Q: The target is an OmpA-like domain-containing protein from an unclassified Paenibacillus, possibly just one domain of it: MDLDMALSWIVSHVFSEYPEAIRIEGHTGVDNTAMRALFAKSLFVLEAYHRKSWRQAGLLFDSVGYVVIRVDWENNQVTPIPRSIK

The starting design is an 83-residue minibinder: MSKPTIRFFFIAIPFNERAFRRWKKKWKRFRREVRSNPELSEEEKRERLRAFLREMVEAVTGAPVKVFETEEEEREFRRRLFQ

This is the structural model for those sequences.
Amino acid sequence: MDLDMALSWIVSHVFSEYPEAIRIEGHTGVDNTAMRALFAKSLFVLEAYHRKSWRQAGLLFDSVGYVVIRVDWENNQVTPIPRSIK
Amino acid sequence: MSKPTIRFFFIAIPFNERAFRRWKKKWKRFRREVRSNPELSEEEKRERLRAFLREMVEAVTGAPVKVFETEEEEREFRRRLFQ
Repeated sequence: MDLDMALSWIVSHVFSEYPEAIRIEGHTGVDNTAMRALFAKSLFVLEAYHRKSWRQAGLLFDSVGYVVIRVDWENNQVTPIPRSIK
Repeated sequence: MSKPTIRFFFIAIPFNERAFRRWKKKWKRFRREVRSNPELSEEEKRERLRAFLREMVEAVTGAPVKVFETEEEEREFRRRLFQ
């Protein structure tokens, strides 16, 4: 199974079934490199880093938030987060 | 006032590939059955497909799916989730 196609399938169907939706956000542990790579291949942009936000088995871990926006999905593009906001 | 904007939110720890394959087959059958049902209005068809899709994403990601209509809803949810 091509996992890149699986996430892309979900994104396209969510945007299709929710025409009003402007963004889809997913979260994973910072060390889940497989899921982070999958987000990156599916037009998602890393938008958030949450320190010690994830409790598992009594330990705290960092997590990250990835987002794809509708305009990027529609145009098959990636709009990066602005580095400077004035 | 301003039109609400929908934000689709999920938590994806590991992507369950086996669940995805199983649910993708279920989706194809379910969509065909819903779309061909003359007793359902177009709105009822849409709502059933949306509900099924949310259930599928929850099964594949192992986490609840949340759809937010306002930034305040999302901010409050995040505050609770990431504590």

Where do they meet?

A: The binder's first strand pairs with the target strand running from Arg23 to His27. Its first two helices and a loop cover a helical target surface that includes Trp9, Ile10, His13 and Val14. All structures and binding effects here are computer predictions, not measurements.

Q: What does F20A/L49I, in the binder's first two helices, do?

A: It ranks far lower than the starting design, and the complex cannot be modelled reliably. Binder Phe20 covers target Met1, Ala6, Trp9 and Ile10, while Leu49 touches target Glu17. Alanine probably leaves that hydrophobic patch unfilled, though L49I may contribute.

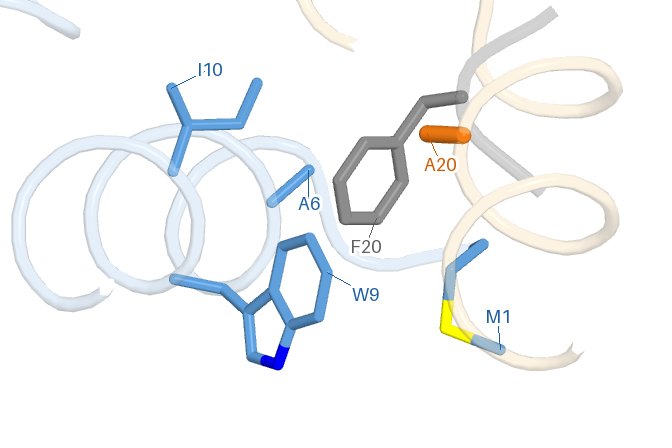
F20A near target Met1, Ala6, Trp9 and Ile10, with the old side chain gray, the new one orange and target residues blue. In every panel, a dashed line is a polar contact in that particular model; the text counts only contacts that most of the models share.

Q: And F10H/L53A, in the first strand and second helix?

A: Computed binding goes down sharply, leaving no dependable structure. Binder Phe10 lies against target Ile24, Glu25 and Gly26, and Leu53 against target His13, Val14 and Glu17. Histidine is more polar and alanine much smaller, so either could weaken the nonpolar contact.

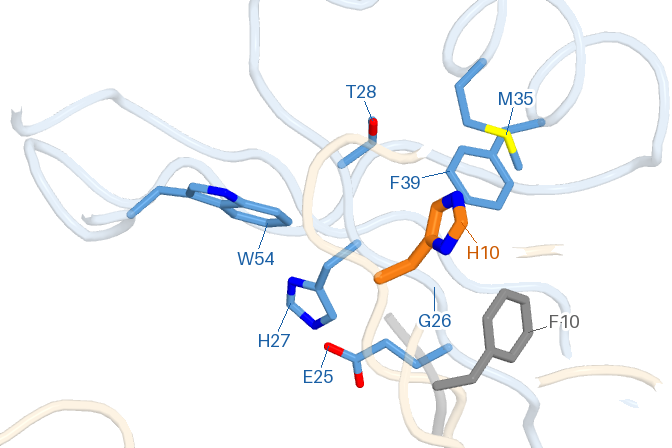
F10H, overlaid on the earlier pose, near target Glu25, Gly26, His27 and Phe39.

Q: How does R7I/W27Q, in the first strand and first helix, fare?

A: It is computed to be strongly unfavorable, with an uncertain binding mode. Replacing binder Arg7 removes a positive charge beside target Arg23, which might seem helpful. But binder Trp27 spans target Trp9, His13 and Glu17, and glutamine probably cannot replace that broad ring.

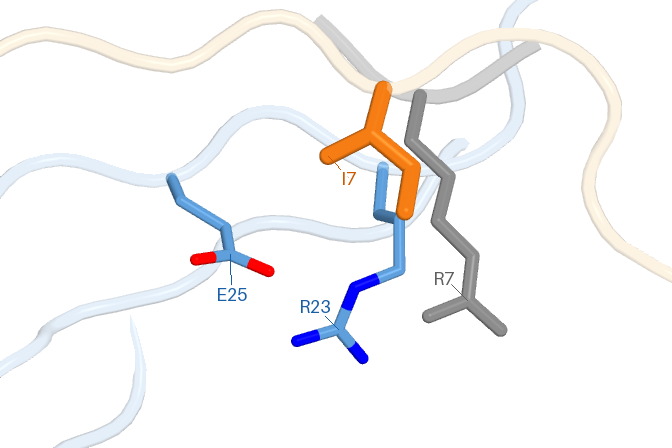
R7I near target Arg23 and Glu25.

Q: What about F9M/L81F, in the first strand and third helix?

A: It ranks about level with the starting design, which stays the parent sequence. Binder Met9 meets target Glu25 and His27 just as phenylalanine does, so a ring seems dispensable there. Binder Leu81 only grazes target Ser53, and Phe81 finds no lasting partner.

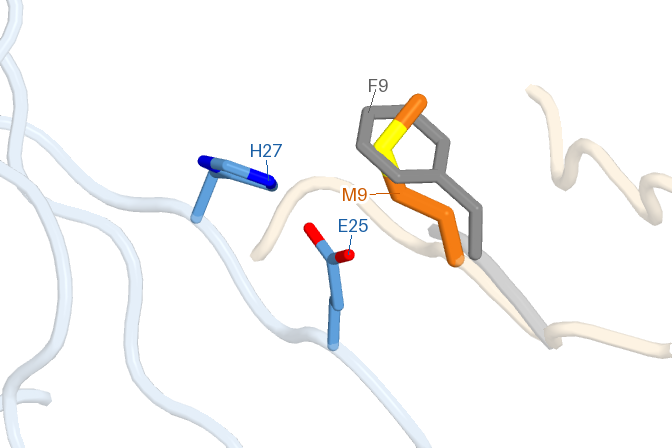
F9M beside target Glu25 and His27.

Q: What happens with P14G/K24M, in the loop after the first strand and the helix that follows?

A: Computed binding goes up, and this becomes the parent sequence. Binder Lys24 touches target Trp9, whereas Met24 also reaches target Met1, plausibly because an uncharged chain suits these nonpolar neighbors. Binder Gly14 brushes target Met35 as well as the Asn32 that proline brushes. Either mutation could be responsible.

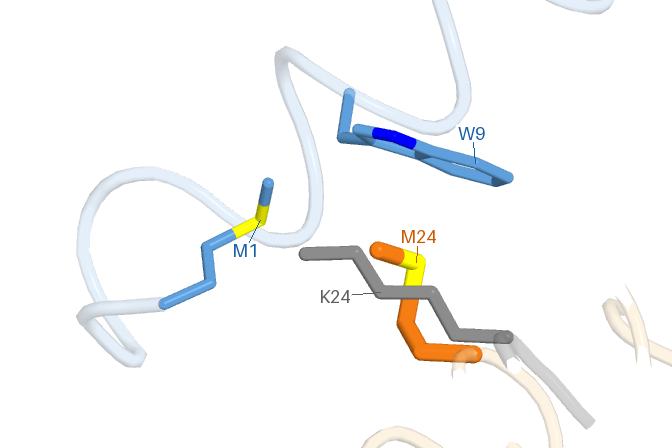
K24M beside target Met1 and Trp9.

Q: And F10E/L53Q?

A: This mutant ranks far below the parent sequence and cannot be placed with confidence. In the parent sequence, binder Phe10 also reaches target Phe39, and Leu53 still covers target Val14. Glutamate and glutamine would both probably be costly to bury in such places.

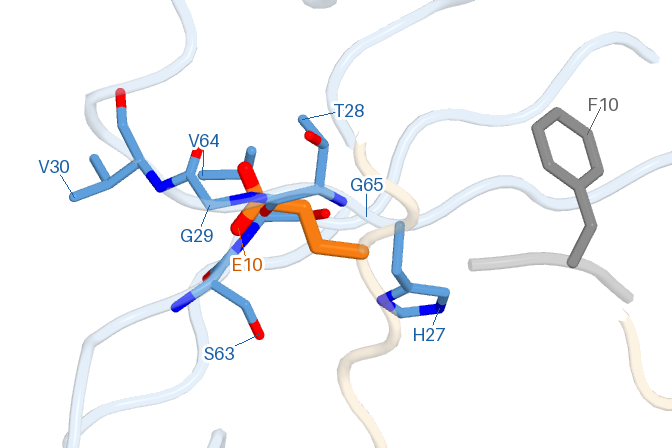
F10E, overlaid on the earlier pose, near target His27, Thr28, Gly29 and Val30.

Q: What of I6V/F15E, in the loops flanking the first strand?

A: Computed binding goes down steeply, and the docking becomes unreliable. Binder Phe15 nestles among target Leu3, Ala6, Leu7, Ile10, Met35 and Leu38, a hydrophobic pocket ill suited to a charge. That is the likelier cause, although valine also shortens binder Ile6, which meets target Tyr18, Glu20 and Ala21.

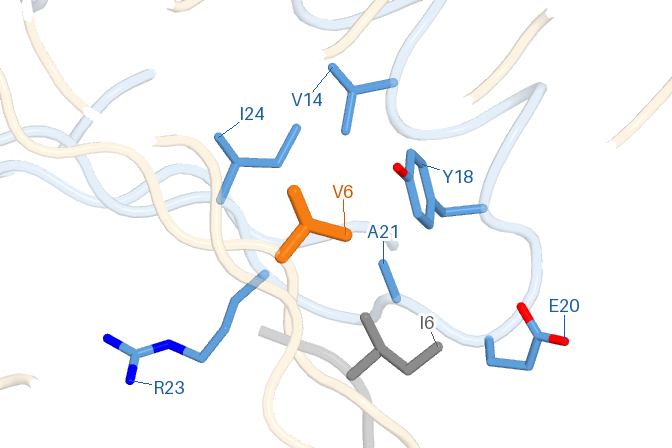
I6V, overlaid on the earlier pose, near target Tyr18, Glu20 and Ala21.

Q: How about F9L/R50E, in the first strand and second helix?

A: The pair is computed to be very unfavorable, and no trustworthy complex emerges. Binder Arg50 forms a salt bridge with target Glu20, hydrogen-bonds to the backbone of target Glu17 and touches target Tyr18. Glutamate would put a negative charge beside two acids. Since position 9 accepts methionine, the reversal is the stronger suspect, but leucine is not cleared.

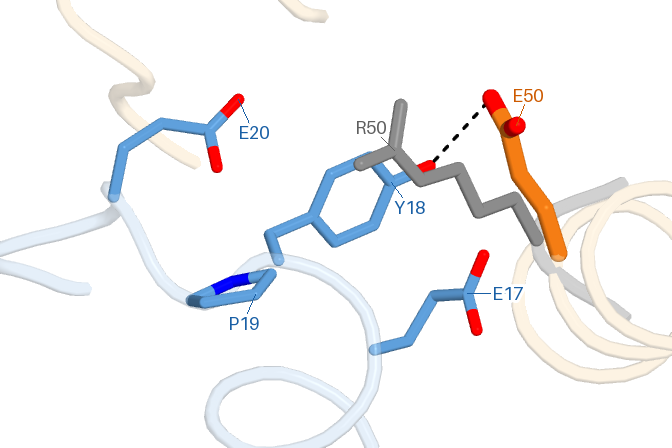
R50E near target Glu17, Tyr18 and Glu20.

Q: What does P4K/F8I/K28L do, across the opening loop, first strand and first helix?

A: It ranks far higher and takes over as the parent sequence. Binder Leu28 rests against target Trp9, where lysine has no stable contact. Binder Ile8 keeps phenylalanine's contacts with target Val14, Tyr18 and Ile24, and its backbone bonds to target Arg23 as well as Glu25. Binder Lys4 skims target Glu20, and Trp27 gains a hydrogen bond to target His13. Better coverage of the target's tryptophan and a strand-favoring isoleucine are plausible reasons, but their shares are unknown.

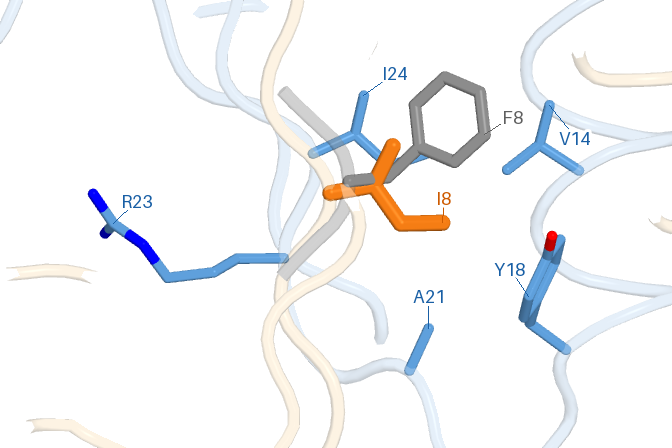
F8I among target Val14, Tyr18, Ala21, Arg23 and Ile24.

Q: And L53N/R78K, in the second and third helices?

A: Computed binding goes down a long way. Binder Lys78 keeps arginine's salt bridge to target Glu25, but Asn53 loses target Val14 and hardly reaches His13 and Glu17. Binder Leu28 also leaves target Trp9. New polar contacts elsewhere do not compensate, which suggests that the lost hydrophobic contact matters more.

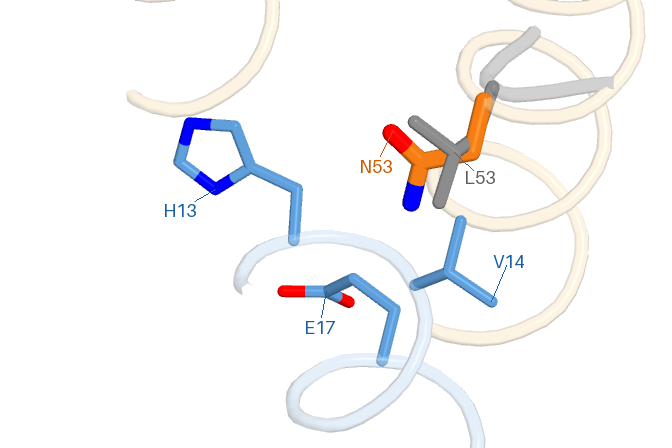
L53N near target His13, Val14 and Glu17.

Q: What about E17K/R31Y, both in the binder's first helix?

A: It ranks lower than the parent sequence. Binder Lys17 touches target Leu3 as glutamate does, while Tyr31 loses arginine's faint contact with target His13. Binder Phe20 and Arg21 pick up target Leu3, but Phe15 loses it, and Leu28 loses target Trp9. This rearrangement may account for the drop.

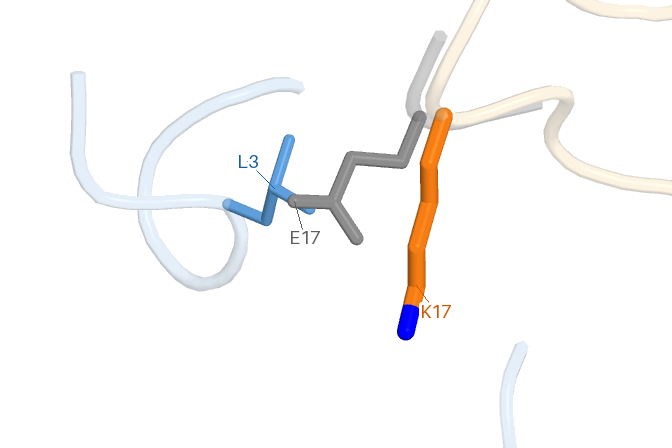
E17K beside target Leu3.

Q: How does I6N/R54Q, in the opening loop and second helix, compare?

A: The combination is computed to be unfavorable. Binder Asn6 still touches target Tyr18, Glu20 and Ala21, but lacks isoleucine's backbone hydrogen bonds to target Glu20 and Ile22. Binder Gln54 hydrogen-bonds to target Tyr18, which arginine only skims in the parent sequence. Fraying at the start of the strand pairing may outweigh that gain.

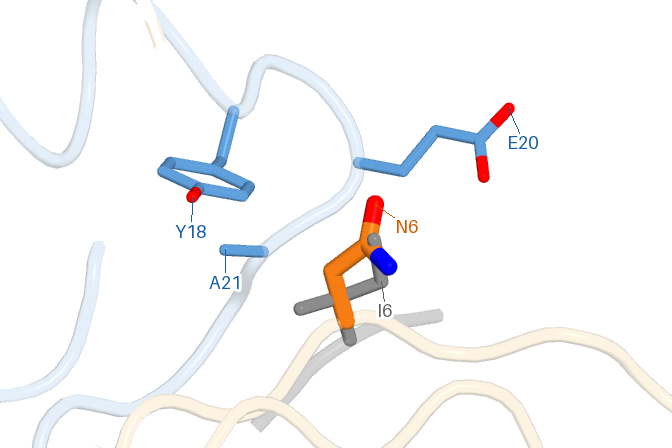
I6N beside target Tyr18, Glu20 and Ala21.

Q: And F10L/R31M/R35H, in the first strand and first helix?

A: This one ranks much lower. Binder Leu10 keeps the backbone bonds to target Glu25 and His27 but loses the ring's contacts with target Ile24, Glu25, Gly26 and Phe39. Binder Met31 and His35 make no lasting contact, so Arg35's salt bridge to target Glu17 disappears, and the first helix loses other contacts too. Hydrophobicity alone may not suffice at position 10, though the mutations cannot be separated.

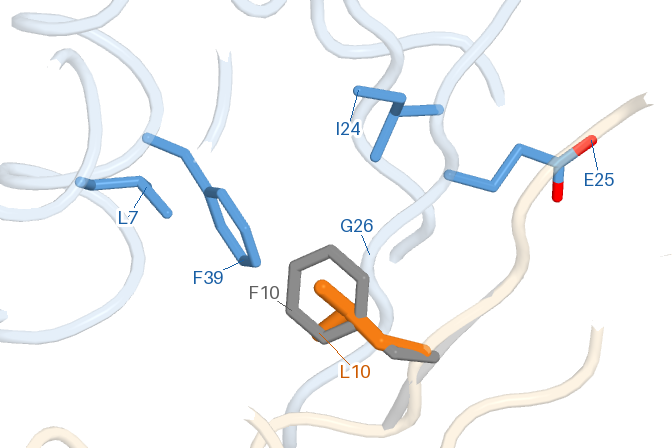
F10L near target Leu7, Ile24, Glu25, Gly26 and Phe39.

Q: What comes of T5D/V57I, in the opening loop and second helix?

A: Computed binding goes up, making this the new parent sequence. Binder Val57 scarcely reaches target Ile10 and Val14, whereas isoleucine, one carbon larger, settles against Ile10. Binder Asp5 touches target Ile22 as threonine does, and Ile8 gains target Ala21. Snugger hydrophobic filling is a reasonable explanation, though T5D may help.

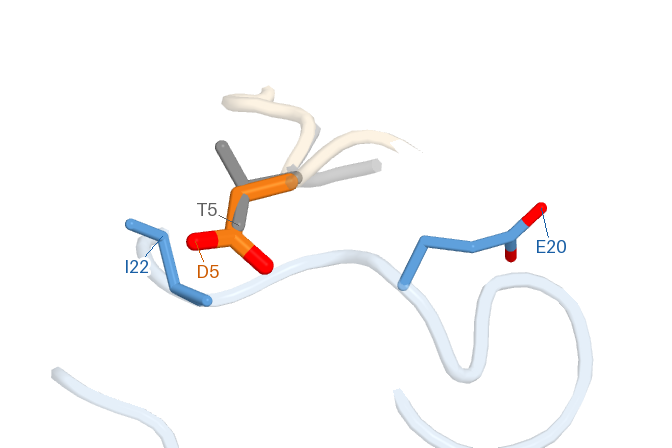
T5D near target Glu20 and Ile22.

Q: What about S2N/I13N, both in binder loops?

A: It ranks lower. Binder position 2 has no stable target contact either way, and Asn13 retains isoleucine's backbone hydrogen bond to target Asn32. The contacts do not explain the decline.

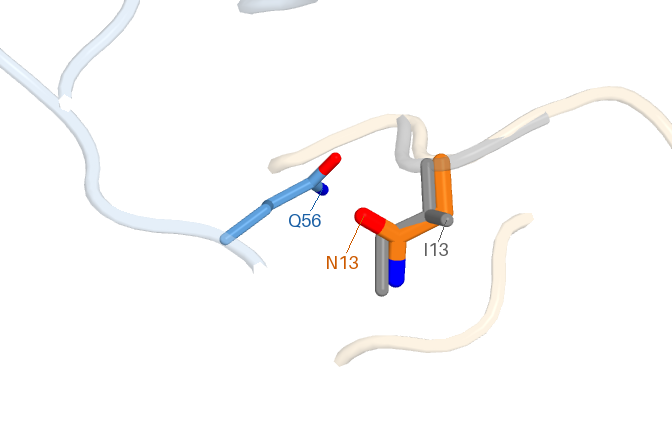
I13N near target Gln56.

Q: And I13N/N37D, with a different loop partner?

A: Computed binding is essentially unchanged, and the parent sequence stays. Binder Asn13 again keeps its bond to target Asn32, and position 37 makes no lasting contact as either residue. I13N therefore seems tolerable in this pairing, and cannot simply be blamed for the previous result.

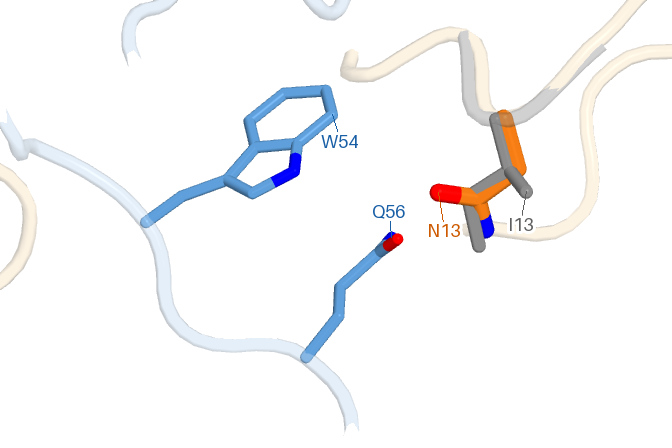
I13N near target Trp54 and Gln56.

Q: How does M24I/L53P, in the first two helices, fare?

A: It is computed to be highly unfavorable. Binder Ile24 keeps target Trp9 but loses methionine's contact with target Met1. Binder Pro53 keeps target His13 and trades Glu17 for Tyr18, and proline probably distorts the helix. Binder Ile8 also loses target Tyr18 and Ala21, and Trp27 its hydrogen bond to target His13.

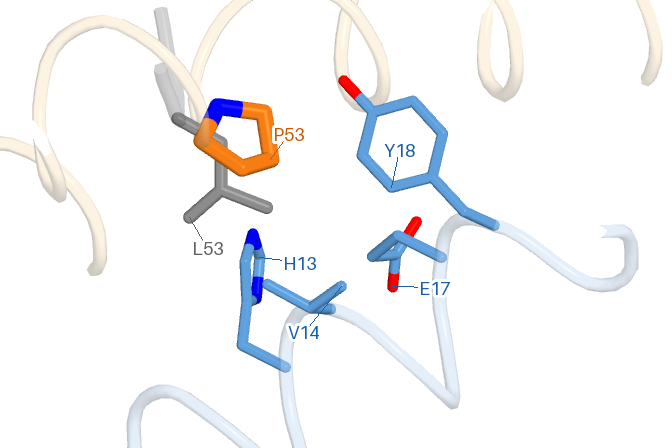
L53P near target His13, Val14, Glu17 and Tyr18.

Q: Which design comes out best overall?

A: The one carrying P4K/T5D/F8I/P14G/K24M/K28L/V57I, which ranks far higher than the start and has a confidently predicted interface: MSKKDIRIFFIAIGFNERAFRRWMKKWLRFRREVRSNPELSEEEKRERLRAFLREMIEAVTGAPVKVFETEEEEREFRRRLFQ

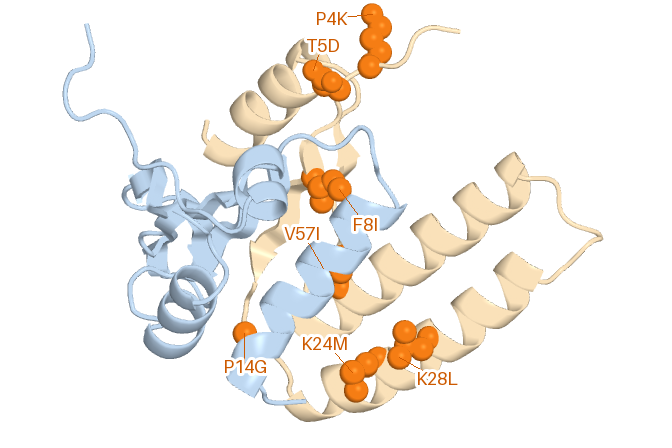
The final complex, with the target pale blue, the binder pale orange and side chains that differ from the start as orange spheres.

Q: So what does this target want from a binder?

A: The predictions favor a strand paired with target residues 20 to 27, with isoleucine at binder positions 6 and 8 and phenylalanine at 10. Beside it, they favor hydrophobic cover for the target's helices: Phe15 in the pocket by target Leu7 and Met35, Phe20, Met24, Trp27 and Leu28 around target Trp9, Leu53 by target His13, and Ile57 on target Ile10. At the acidic edge, they favor binder Arg35 and Arg50 facing target Glu17 and Glu20.

They disfavor shrinking the large hydrophobic side chains at 10, 15, 20, 27 and 53 or making them polar, putting proline in the second helix, and reversing the charge at 50. Every mutant replacing Phe10 or Leu53 ranks far lower, while positions 9, 37 and 81 appear more forgiving. Because mutations always come in groups, each single-position preference remains an inference.